# A nanobody against the Helicobacter cinaedi YopX protein domain-containing protein

A loop phenylalanine, with acidic residues close by, marks the nanobody's site on the YopX protein domain-containing protein of Helicobacter cinaedi. Structures and outcomes here are computed, not measured: each verdict on binding is a prediction from a modelled interface score.

Target: MKASDFDFRVWNKKTKTFTYAKNDSKLTLGFSNKDCGEVELYAYYDGKPMCSSDIEMDLWSGFIDIDGEKTYERDIIDSDFSIYGLVFYEKGRFLVKHDLLDDVESLDKVIKYTTEVELAVVDNIHEKKLQTMS

Starting nanobody: EVQLVESGGGLVQTGGSLRLSCTASGSTLIPQPMGWYRQVPGTQYELVAGIYKSGHLKYEDSVKGRFTISRDNAKNTLYLQMNSLKPEDTGMYYCAGHWRGLGGRSWGQGTQVTVSS

Numbering is sequential along each chain, not by an antibody scheme. That phenylalanine, target Phe81, meets the binder's framework residues Tyr37 and Leu47 and part of CDR2. CDR2 also reaches target Ile66, Asp67 and Glu69, while CDR3 covers Asp78, Tyr84, Val122, Asp123 and Gln131. This nanobody begins as the current lead.

## CDR2 and CDR3 around the phenylalanine

Step 1, S54K/H56V/K58Y/G104V, is far inferior by the score. In the current lead's CDR2, Ser54 hydrogen-bonds to target Asp67, His56 rests on Ile66, and Lys58 forms a salt bridge with Asp80. The variant has no reliable pose; losing that charge pair is one possible cause.

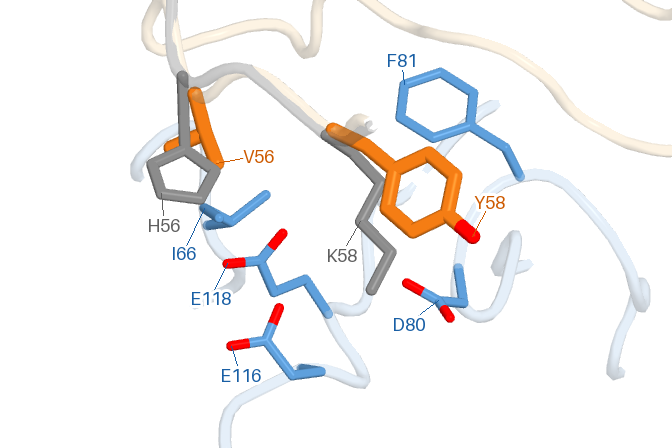
K58Y/H56V overlaid on the earlier pose near target Ile66, Asp80 and Phe81, with old side chains gray, new ones orange and target residues blue. These views use one predicted model apiece and draw its polar contacts as dashes; the text follows the consensus of the predictions, so the two can differ.

With Y52H/L102D/G103N/G104A in step 2, the modelled interface deteriorates sharply, leaving the binder's placement uncertain. Tyr52 in CDR2 lies against target Ile66, Phe81, Glu118 and Ala120, a space that histidine may fill less well. Binder Asp102 also brings negative charge toward an acidic surface.

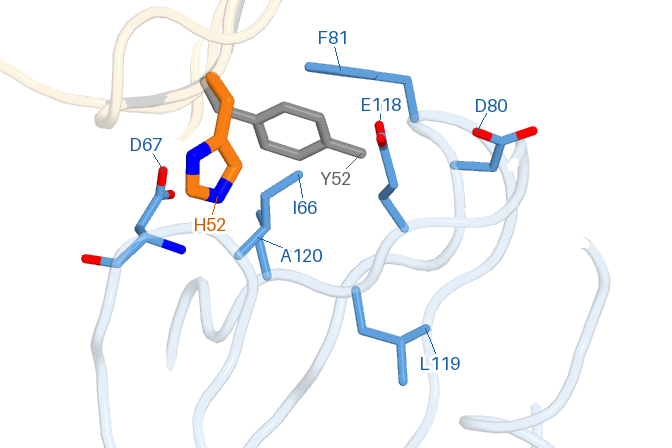
Y52H overlaid on the earlier pose among target Ile66, Phe81, Glu118 and Ala120.

Step 3 combines I51F/Y52Q/R100S and is much inferior by the score, with no dependable pose. Binder Ile51 and Arg100 only graze the target, so suspicion falls on the loss of the Tyr52 ring, though that swap is not isolated.

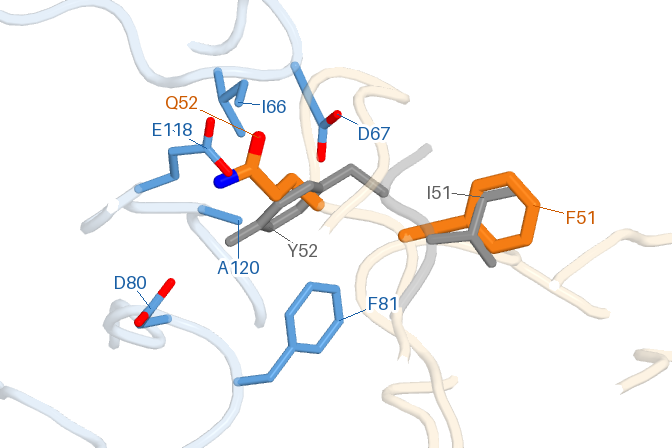
Y52Q/I51F overlaid on the earlier pose near target Ile66, Phe81 and Glu118.

In step 4, I51S/L102I/R105H, the modelled interface deteriorates greatly. Arg105 in CDR3 pairs with target Asp78, hydrogen-bonds to the Phe81 backbone and leans on Tyr84. A shorter, mostly neutral histidine probably cannot do all this, although no trustworthy pose confirms it.

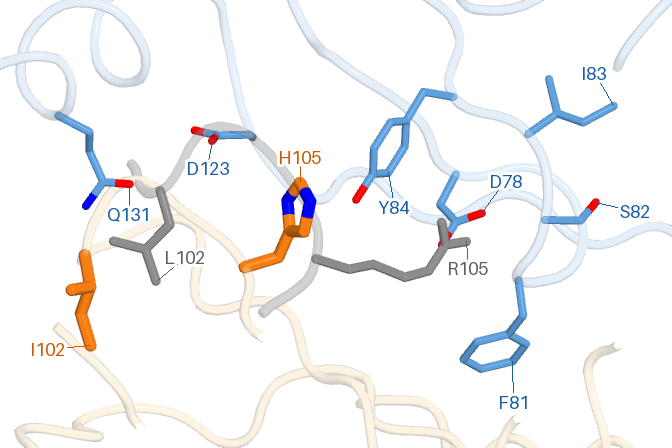
R105H/L102I overlaid on the earlier pose near target Asp78, Tyr84 and Gln131.

## The Asp67 loop and the CDR3 glycines

G50Y/I51V/K53F/L102E, step 5, is inferior by the score by a wide margin and cannot be placed reliably. Phenylalanine cannot keep binder Lys53's salt bridge to target Glu69, and a tyrosine replacing binder Gly50 may crowd target Phe81.

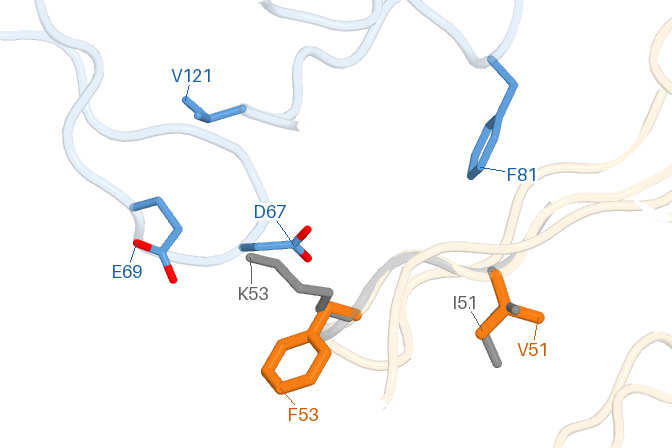
K53F/I51V overlaid on the earlier pose near target Asp67, Glu69 and Phe81.

Step 6 brings S54D/G101Y/G103S, and the modelled interface deteriorates severely, with no settled pose. Binder Ser54, a hydrogen-bond partner of target Asp67, becomes an acid that could repel it. Both swapped glycines bond to target Gln131 through their backbones, a fit that side chains might distort.

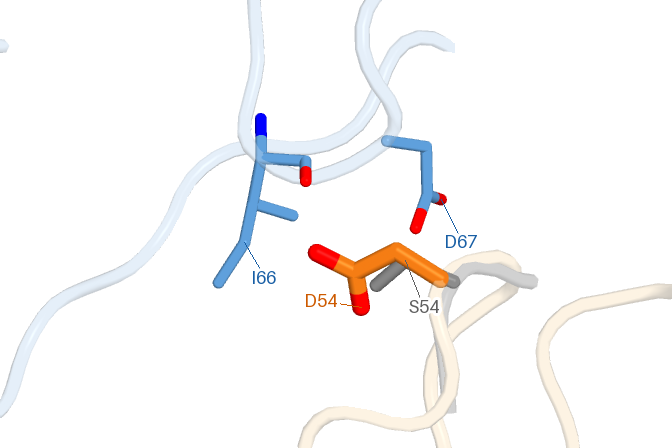
S54D overlaid on the earlier pose beside target Ile66 and Asp67.

Step 7, K53L/G101S/G103P/R105K, is far inferior by the score, and its pose is unresolved. Leucine gives up the charge facing target Glu69, while proline stiffens CDR3 and removes a backbone hydrogen-bond donor. Lysine keeps binder Arg105's charge but lacks its flat, branched tip. Any of these could contribute.

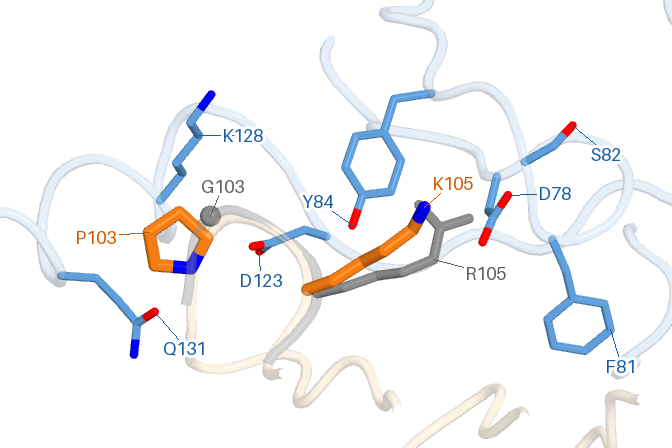
R105K/G103P overlaid on the earlier pose near target Asp78, Tyr84 and Gln131.

Under I51T/S54D/G101S in step 8, the modelled interface deteriorates. The nanobody adopts a different pose, where no swapped residue holds a steady contact. Binder Ser54's bonds to target Asp67 are gone, as are Gly101's to Asp123 and Gln131, suggesting that they help set the orientation. The starting design remains the current lead.

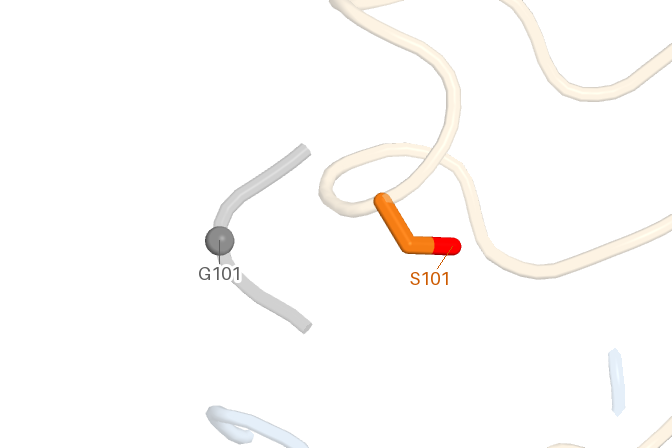
G101S with the old binder overlaid on the new pose and no target residue near enough to draw.

## Around Asp78 and Glu118

Step 9 brings P33H/M34V/I51R/Y52R, and the modelled interface improves. Binder Arg52 keeps the tyrosine's packing against target Ile66, Phe81 and Ala120, and trades its Glu118 contacts for a salt bridge and a hydrogen bond with Asp78. Arginine plausibly suits this spot because it combines a long nonpolar stem with a full positive charge, unlike histidine or glutamine.

In CDR1, His33 settles against target Val122, which proline only brushes; binder positions 34 and 51 stay marginal. Elsewhere, binder Arg100 gains a salt bridge to target Glu127 and Lys58 meets Glu118, while Lys53 releases Asp67. No swap can be credited alone, and all four carry forward in the current lead.

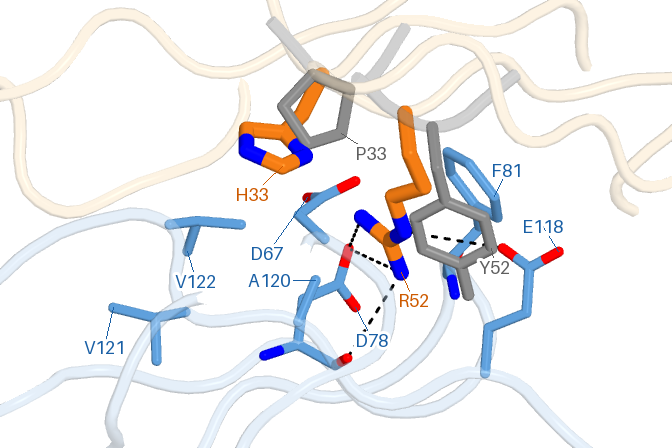
Y52R/P33H among target Asp78, Phe81, Ala120 and Val122.

R51H/L57Q/R105Y, step 10, is inferior by the score. Binder Tyr105 still bonds to the target's Phe81 backbone but loses the Asp78 salt bridge and the Ser82 and Tyr84 contacts. Binder Arg52 also loosens, and new CDR1 contacts with target Asp78 and Val122 apparently do not compensate. The other swapped positions make little or no contact.

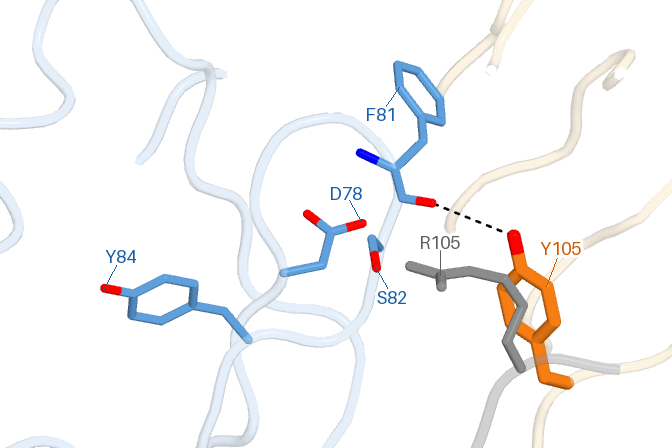
R105Y beside target Asp78, Phe81, Ser82 and Tyr84.

With L57I/K58E/G101S in step 11, the modelled interface deteriorates steeply and no credible pose emerges. Binder Lys58 lies against target Phe81 and Glu118, where glutamate would likely be repelled. Serine may also disturb binder Gly101's backbone bond to target Asp123.

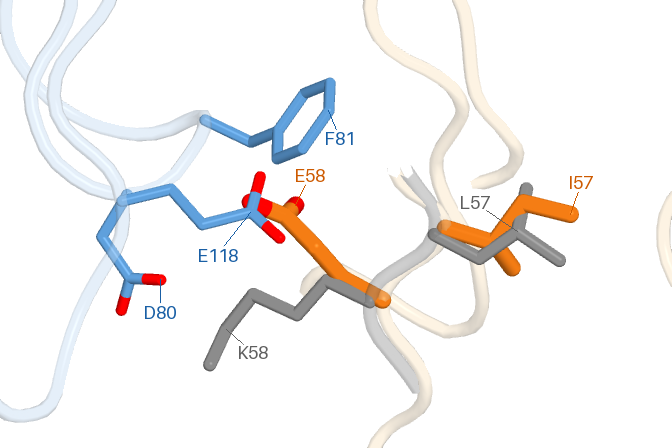
K58E/L57I overlaid on the earlier pose near target Asp80, Phe81 and Glu118.

## CDR3 along Tyr84 and Asp123

Step 12, L29S/H98Y/G103N, is superior by the score and becomes the current lead. Like the histidine, binder Tyr98 lies over target Tyr84, Val122 and Asp123 and hydrogen-bonds to Asp123, but it bonds to Tyr84 through its backbone. The larger ring may cover these strand residues better.

Binder Asn103 exchanges glycine's backbone bond to target Asp123 for a hydrogen bond to Lys128, and binder Arg100 gains a salt bridge to Asp123. Position 29 in CDR1 has no steady contact before or after. G103N also appears in step 2, so it does not ensure a gain.

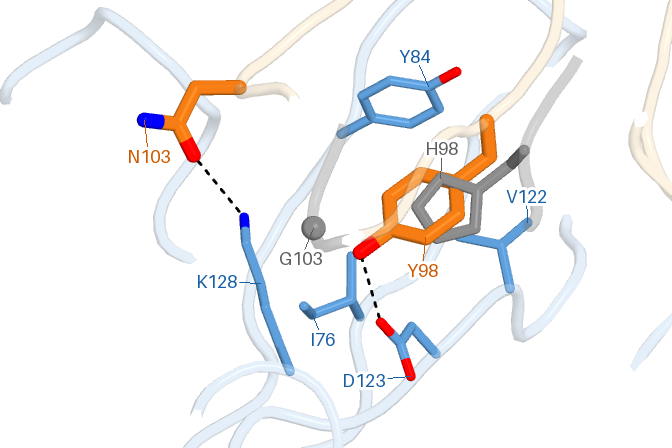
H98Y/G103N among target Tyr84, Val122, Asp123 and Lys128.

## The acidic residues across the site

In step 13, R51G/R52E/K58Q/L102F, the modelled interface deteriorates drastically, leaving the pose in doubt. R52E reverses a charge paired with target Asp78 and Glu118, and K58Q removes the one paired with Asp80. Electrostatic mismatch is a likely explanation.

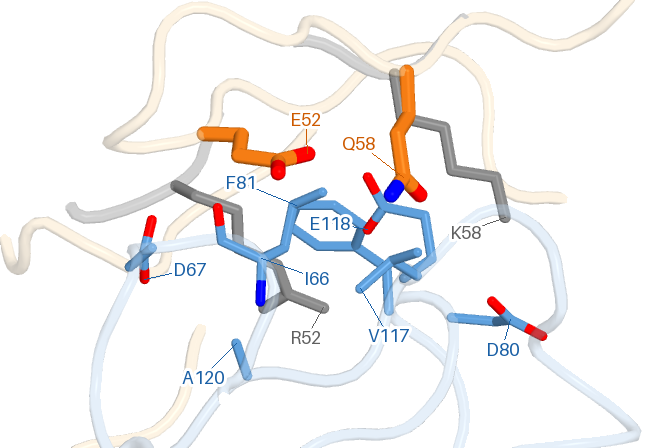
R52E/K58Q overlaid on the earlier pose near target Asp80, Phe81 and Glu118.

Step 14, R52L/Y98I/R100Q, is greatly inferior by the score, without a reliable placement. Leucine and isoleucine can pack, but their side chains cannot bond to target Asp78 or Asp123. Glutamine forfeits binder Arg100's salt bridges to target Asp123 and Glu127. Nonpolar contact alone seems insufficient.

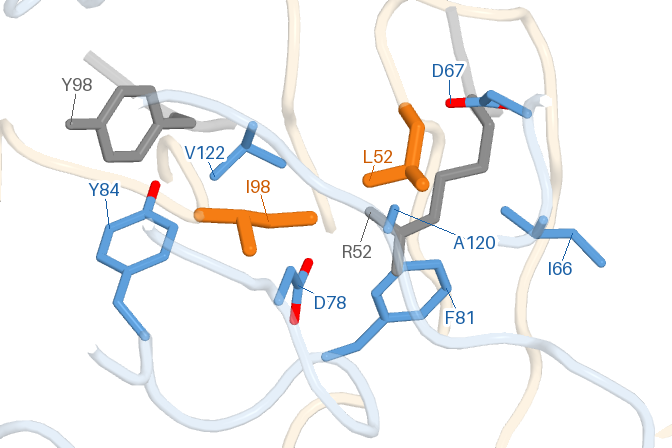
R52L/Y98I near target Asp78, Phe81, Tyr84 and Val122.

With S54Y/K58N/R100Q/R105Y in step 15, the modelled interface deteriorates heavily. The binder loses positive charges facing target Asp78, Asp80, Asp123 and Glu127, and gains a bulky ring beside Asp67. Both changes may matter, but the pose is too uncertain to tell.

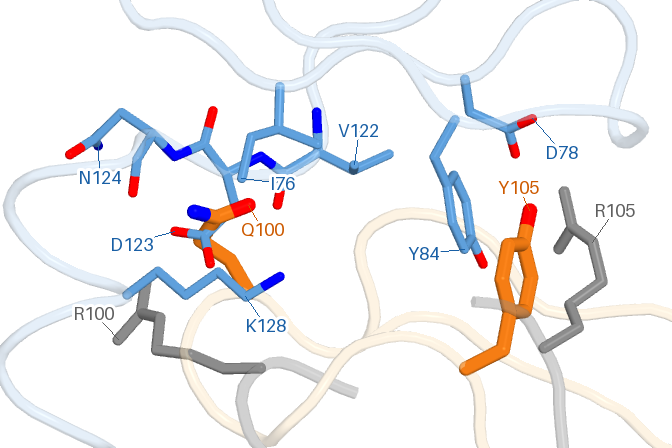
R105Y/R100Q overlaid on the earlier pose near target Asp78, Tyr84 and Asp123.

## The whole interface

The best design comes from step 12 and carries L29S/P33H/M34V/I51R/Y52R/H98Y/G103N. It is far superior to the start by the score, and its interface is predicted with moderate confidence.

Final nanobody: EVQLVESGGGLVQTGGSLRLSCTASGSTSIPQHVGWYRQVPGTQYELVAGRRKSGHLKYEDSVKGRFTISRDNAKNTLYLQMNSLKPEDTGMYYCAGYWRGLNGRSWGQGTQVTVSS

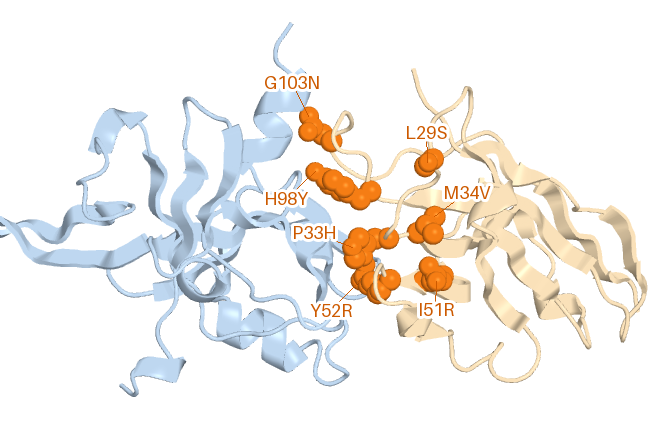
The final complex, with the target pale blue, the binder pale orange and side chains that differ from the start as orange spheres.

The predictions favor a binder that surrounds target Phe81 and meets the nearby acids with long, positive side chains. Binder Tyr37 and Leu47 pack against the ring. Binder Arg52 and Arg105 share target Asp78, while Lys53 pairs with Glu69, Lys58 with Asp80, and Arg100 with Asp123 and Glu127. The favored binder also has rings at positions 33 and 98 over target Val122, a small hydrogen-bonding side chain at 54, glycine at 101 and a polar residue at 103.

The predictions disfavor adding acidic side chains, removing those positive charges, or replacing binder Ser54, Gly101 or Leu102. Every step that does so is inferior by the score, although the swaps always come in groups and each one's share remains an inference.